# Reading an antibody interface with a ribosomal RNA methyltransferase

The starting design is an antibody Fv modelled against ribosomal RNA large subunit methyltransferase E from the Parcubacteria group.

Target: MYRKDRKEEYYTKKAKKEGYPARSVYKLKEIDETFGVIKEGDLVLDLGSAPGSWLSYISKKAGKVYGIDENETEIGGDNIVFIRKDINDESVLDMIRGLKFDSVVADLSPKTTGIRFLDSGLSLELSERAFFIAKKVLKEGGDFVCKIFESQESSDFIKSIGPSFKMIKRFRPKAVLRKSKEFYIVAKGFKKSKLTLGDCSESSFCVKVK

Starting design: VH: QVQLQESGPGLVKPSETLSLTCTVSGFSSPVLFIHWVRQAPGKGLEWLGVILNNGNAAYNTPFTSRLTISVDTSKNQFSLKLSSVTAADTAVYYCARQRLSVFDHWGQGTLVTVSS VL: EIVLTQSPDFQSVTPKEKVTITCRASQSVGDNLHWYQQKPDQSPKLLIKHGSLLMSGIPSRFSGSGSGTDFTLTINSLEAEDAATYYCQQLLNAPLTFGQGTKLEIK

All structures and outcomes here are computed predictions, not experimental results. Residues are numbered sequentially along each chain, and antibody positions are marked heavy or light.

The heavy chain lies against a helical face of the target. Heavy Val31 and Phe33 cover target Leu118, Gly121, Leu124 and Glu125, while heavy Leu52, Asn56 and Ala58 gather around target Phe117. Heavy Leu100 rests on target Glu125 and Leu126, and light Asp31 forms a salt bridge with target Lys111.

## Heavy Asn56Ile and Arg99Tyr

Suppose heavy Asn56Ile and Arg99Tyr are introduced. What happens to binding?

Result: It probably weakens, so the starting design stays. Originally, heavy Asn56 in CDR-H2 leans on target Phe117, and heavy Arg99 in CDR-H3 grazes target Glu125. The mutant cannot be placed reliably, leaving the cause unknown.

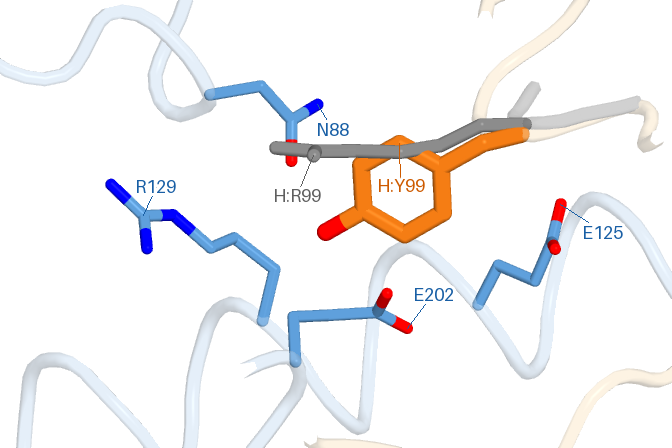
Heavy Arg99Tyr is overlaid on the earlier pose near target Glu125 and Arg129, with the old side chain gray, the new one orange and target residues blue. Only one of the repeated predictions is pictured each time, with dashes for its possible hydrogen bonds; the text goes by what most predictions agree on, which may be fewer bonds.

## Heavy Pro30Asp and Asn54Pro

Would heavy Pro30Asp with Asn54Pro disrupt binding?

Result: Yes, predicted binding falls, and both are dropped. Heavy Pro30 starts beside target Glu128, and heavy Asn54 hydrogen-bonds to target Glu153. Aspartate may be repelled, and proline cannot donate that bond, but the mutant's pose is too uncertain to confirm either idea.

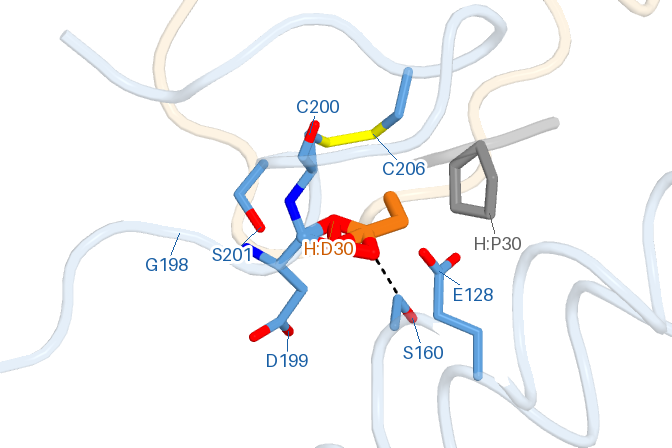
Heavy Pro30Asp is shown with target Glu128, Ser160 and Asp199.

## Heavy Leu52Asn

What affinity change is expected for heavy Leu52Asn?

Result: None to speak of, so leucine stays. Asparagine keeps this CDR-H2 contact with target Phe117 and adds a hydrogen bond to target Glu153. Other contacts come and go, perhaps balancing out.

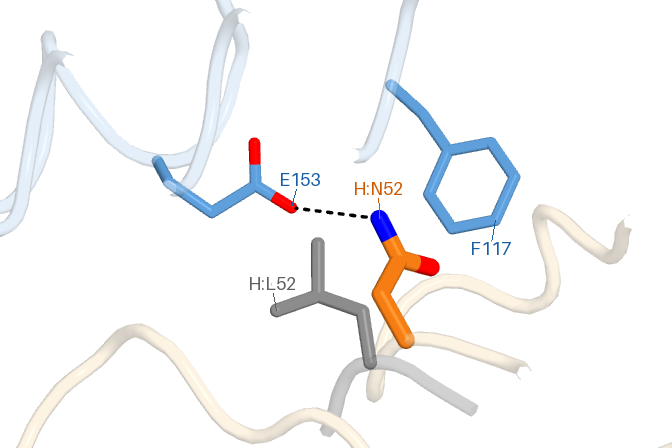
Heavy Leu52Asn is shown with target Phe117 and Glu153.

## Heavy Pro30Phe

Suppose heavy Pro30Phe is introduced. How does binding respond?

Result: It likely improves, making this mutant the best design so far. Where proline only brushes target Glu128, phenylalanine makes a backbone hydrogen bond to it and lies against target Asp156, Phe157 and Ser160. The pose shifts, and heavy Val50 meets target Leu118. The large ring plausibly lets CDR-H1 cover surface that proline cannot reach.

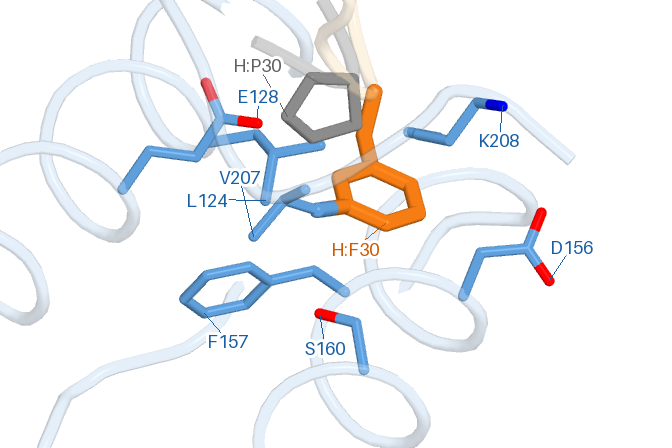
Heavy Pro30Phe is shown with target Glu128, Asp156, Phe157 and Ser160.

## Heavy Phe33Ile

Would heavy Phe33Ile disrupt binding?

Result: No, it enhances predicted binding and is carried forward. In CDR-H1, isoleucine keeps target Leu118 and Leu122 but releases Gly121 and Glu125. Heavy Leu52 and Gln98 now also reach this leucine patch, and light Lys49 pairs with target Glu70. A smaller hydrophobic side chain may let its neighbours settle closer.

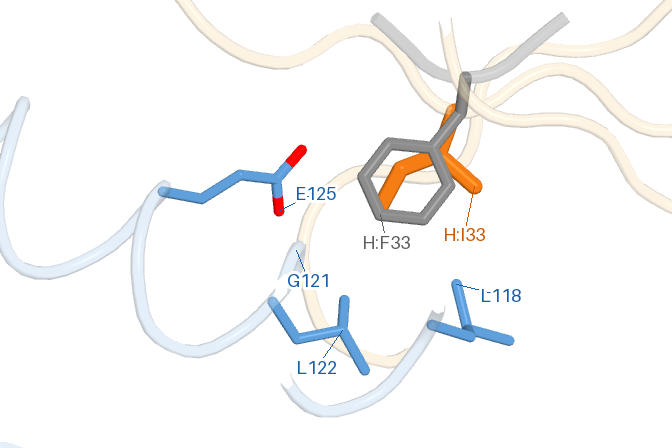
Heavy Phe33Ile is shown with target Leu118, Gly121, Leu122 and Glu125.

## Heavy Asn56Gln and light Leu92Arg

What affinity change is expected for heavy Asn56Gln with light Leu92Arg?

Result: An increase, and both are kept. Heavy Gln56 still rests on target Phe117, and light Arg92 in CDR-L3, like leucine, only skims target Thr112 through Gly114. Heavy Leu100 picks up target Asn88, but the contacts neither explain the gain clearly nor single out one mutation.

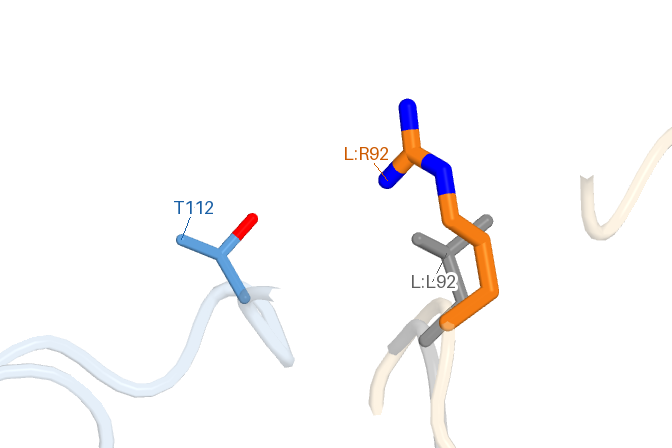
Light Leu92Arg is shown with target Thr112.

## Heavy Ser101Leu and light Lys49Asn

Suppose heavy Ser101Leu and light Lys49Asn are introduced. What happens to binding?

Result: It probably weakens sharply, and neither is kept. Light framework position 49 loses its salt bridge to target Asp86. Heavy Ser101 grazes target Lys111, whereas leucine presses on target Leu122, which heavy Gln98 stops contacting. Lost charge pairing, crowding in CDR-H3 or both could be responsible.

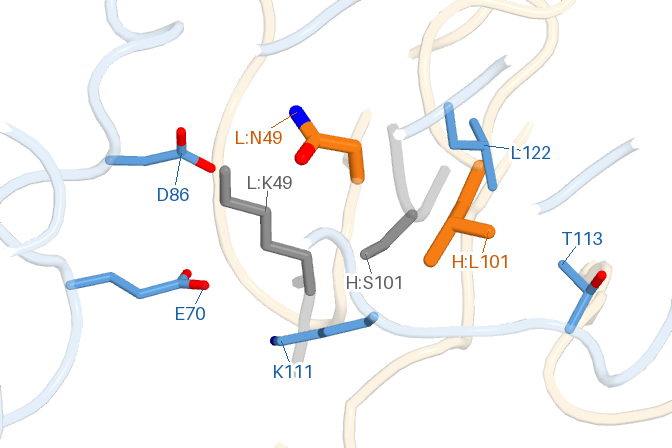
Heavy Ser101Leu and light Lys49Asn are shown with target Glu70, Asp86, Lys111 and Leu122.

## Heavy Arg99Asn

Would heavy Arg99Asn disrupt binding?

Result: No, modelled binding looks undisturbed, and arginine stays. In the best design so far, it forms salt bridges with target Glu125 and Glu128, while asparagine hardly reaches the target. Those bridges may contribute little overall, since pairing charges also costs them contact with water.

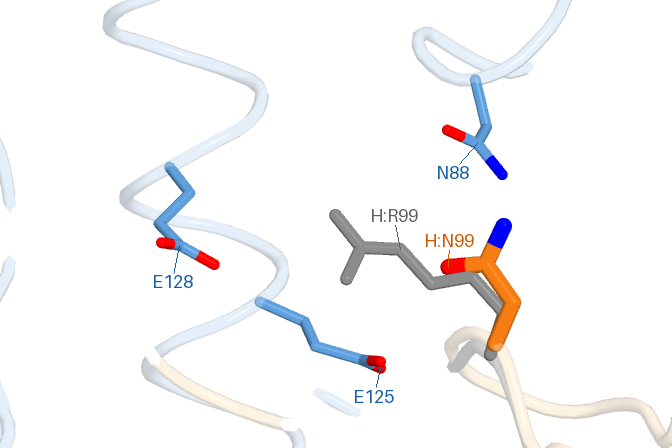
Heavy Arg99Asn is shown with target Asn88, Glu125 and Glu128.

## Heavy Val31Tyr and Gln56Met

What affinity change is expected for heavy Val31Tyr with Gln56Met?

Result: A large decrease, so both are discarded. Methionine preserves the contact with target Phe117. Tyrosine keeps target Gly121 and Leu124 but trades Glu125 for a hydrogen bond to Glu153, while heavy Phe30 and Asn54 lose some packing. The ring may be too bulky here, though methionine's role cannot be separated.

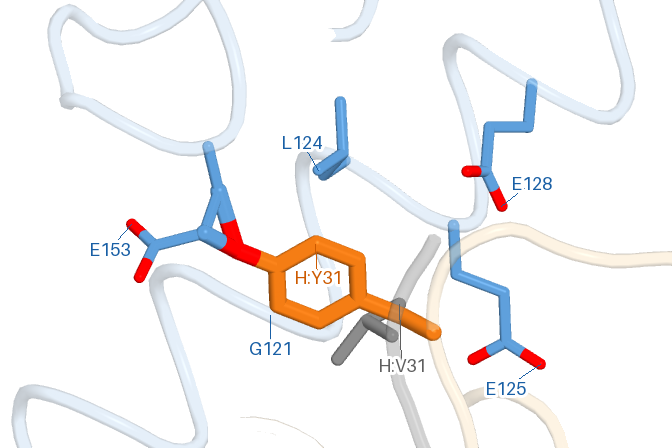
Heavy Val31Tyr is shown with target Gly121, Leu124, Glu125 and Glu153.

## Heavy Leu100Met

Suppose heavy Leu100Met is introduced. How does binding respond?

Result: Little change is predicted, so leucine remains. Both residues sit against target Asn88, Glu125 and Leu126 and make a backbone hydrogen bond to Glu125. Similar size and hydrophobicity seem to make them interchangeable.

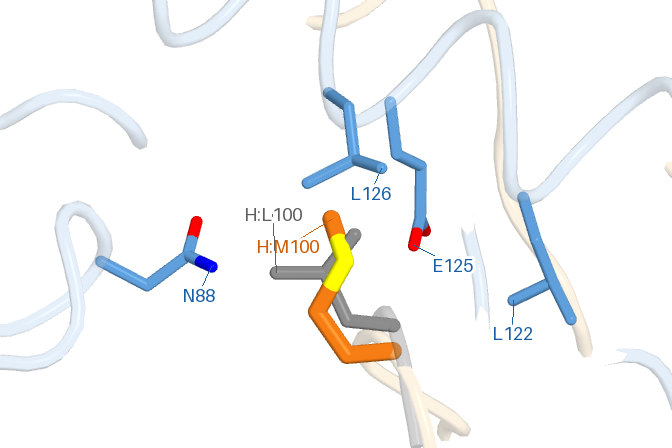
Heavy Leu100Met is shown with target Asn88, Glu125 and Leu126.

## Heavy Phe30Ile and light Leu96Phe

Would heavy Phe30Ile with light Leu96Phe disrupt binding?

Result: No, computed binding is about the same, and neither is adopted. Isoleucine retains the backbone bond and target Asp156 and Phe157 but loses Ser160, while heavy Ser29 loses its hydrogen bond to target Glu128. Light Leu96 scarcely meets the target, whereas phenylalanine reaches target Thr113, Ile115 and Leu118. Gains may offset losses.

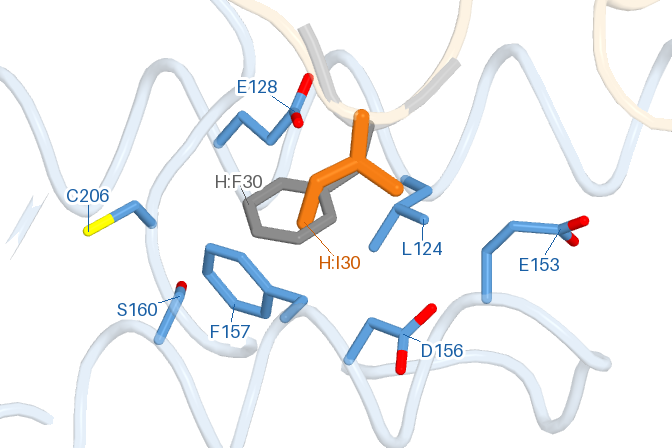
Heavy Phe30Ile is shown with target Glu128, Glu153, Asp156 and Phe157.

## Heavy Gln56Ser

What affinity change is expected for heavy Gln56Ser?

Result: Essentially none, and glutamine stays. Serine also lies against target Phe117, suggesting that this contact does not require a long side chain.

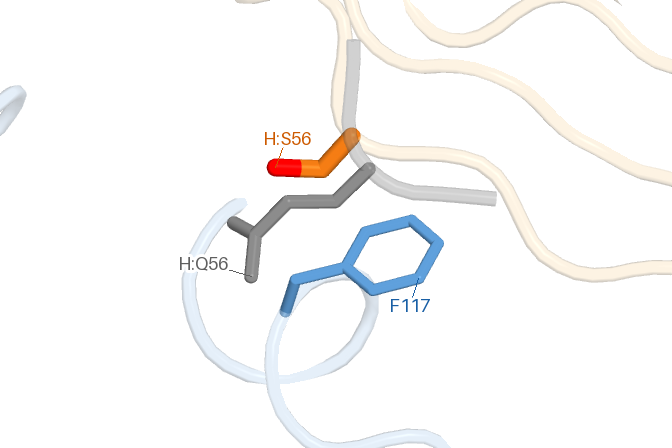
Heavy Gln56Ser is shown with target Phe117.

## Heavy Ser28Thr

Suppose heavy Ser28Thr is introduced. What happens to binding?

Result: Probably very little, so serine remains. Either residue only skirts the target's C-terminal stretch around Cys206 through Lys208, where an extra methyl group presumably buries little surface.

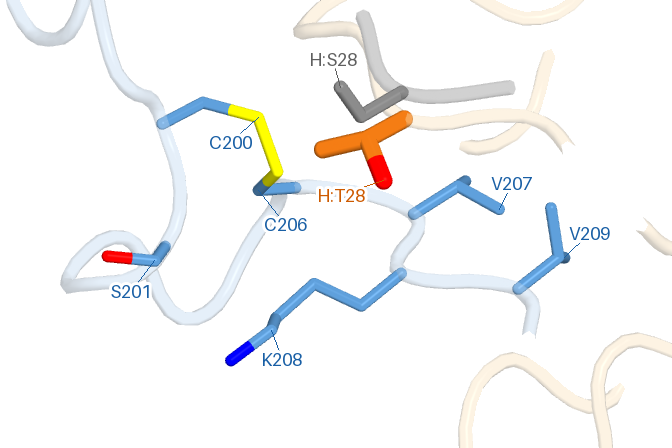
Heavy Ser28Thr is shown with target Cys206, Val207 and Lys208.

## Heavy Leu100Tyr and light Arg92Ser

Would heavy Leu100Tyr with light Arg92Ser disrupt binding?

Result: No, predicted binding improves, and this mutant becomes the best design so far. Tyrosine keeps leucine's contacts and extends to target Arg129, while light position 92 stays peripheral. Light Lys49 gains a salt bridge to target Asp89, although light Asp31 nears the like-charged target Glu70. Aromatic rings pack well against arginine, which may help, but neither mutation is tested alone.

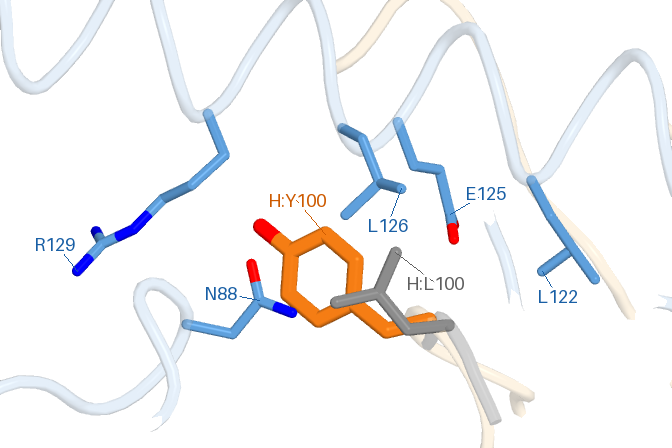
Heavy Leu100Tyr is shown with target Asn88, Glu125, Leu126 and Arg129.

## Heavy Ser29Arg and light Leu91Thr

What affinity change is expected for heavy Ser29Arg with light Leu91Thr?

Result: A decrease, so neither is kept. Arginine gives up serine's hydrogen bond to target Glu128 and brushes target Lys208, while heavy Tyr100 loses target Arg129. Light position 91 remains loosely beside target Thr112 and Thr113. The mutant containing heavy Phe30Ile tolerates losing the same hydrogen bond, so that loss alone may not explain the decline.

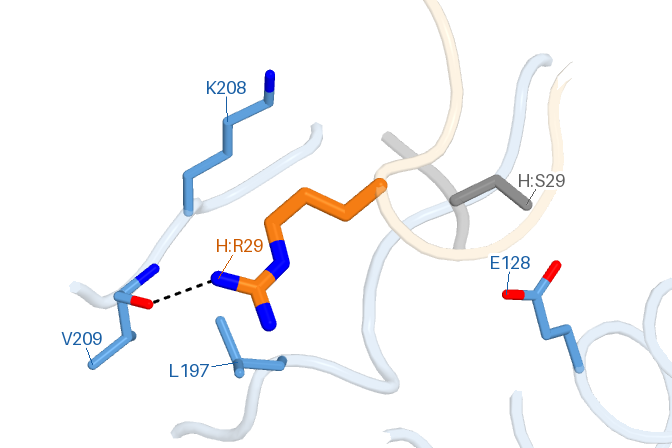
Heavy Ser29Arg is shown with target Glu128 and Lys208.

## The resulting design and what the target favors

The best design overall carries heavy Pro30Phe, Phe33Ile, Asn56Gln and Leu100Tyr, plus light Leu92Ser. It ranks far above the start, and its interface is predicted with confidence.

Final design: VH: QVQLQESGPGLVKPSETLSLTCTVSGFSSFVLIIHWVRQAPGKGLEWLGVILNNGQAAYNTPFTSRLTISVDTSKNQFSLKLSSVTAADTAVYYCARQRYSVFDHWGQGTLVTVSS VL: EIVLTQSPDFQSVTPKEKVTITCRASQSVGDNLHWYQQKPDQSPKLLIKHGSLLMSGIPSRFSGSGSGTDFTLTINSLEAEDAATYYCQQLSNAPLTFGQGTKLEIK

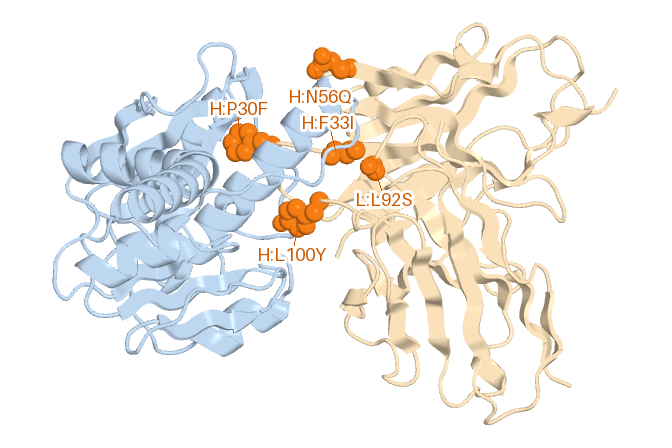
The final complex shows the target in pale blue, the antibody in pale orange and side chains that differ from the start as orange spheres.

The predictions favor hydrophobic side chains sized to the target's helices. Heavy position 30 suits a large one reaching target Phe157, and heavy 33 prefers isoleucine to phenylalanine against target Leu118 and Leu122. Heavy 31 appears to suit compact valine over target Gly121. Heavy 100 accepts leucine or methionine, with tyrosine in the top design. Around target Phe117, heavy 52 and 56 tolerate small polar residues.

The favored design also keeps polar partners for the target's charges: heavy Ser29 for Glu128, heavy Asn54 for Glu153, light Asp31 for Lys111, and light Lys49 for Asp86 and Asp89.

The predictions caution most against bulk at heavy 31 or 101, methionine at heavy 56 and removing the charge at light 49. Heavy Arg29, Asp30 and Pro54 also look risky. Each warning comes from paired mutations, so individual blame remains uncertain.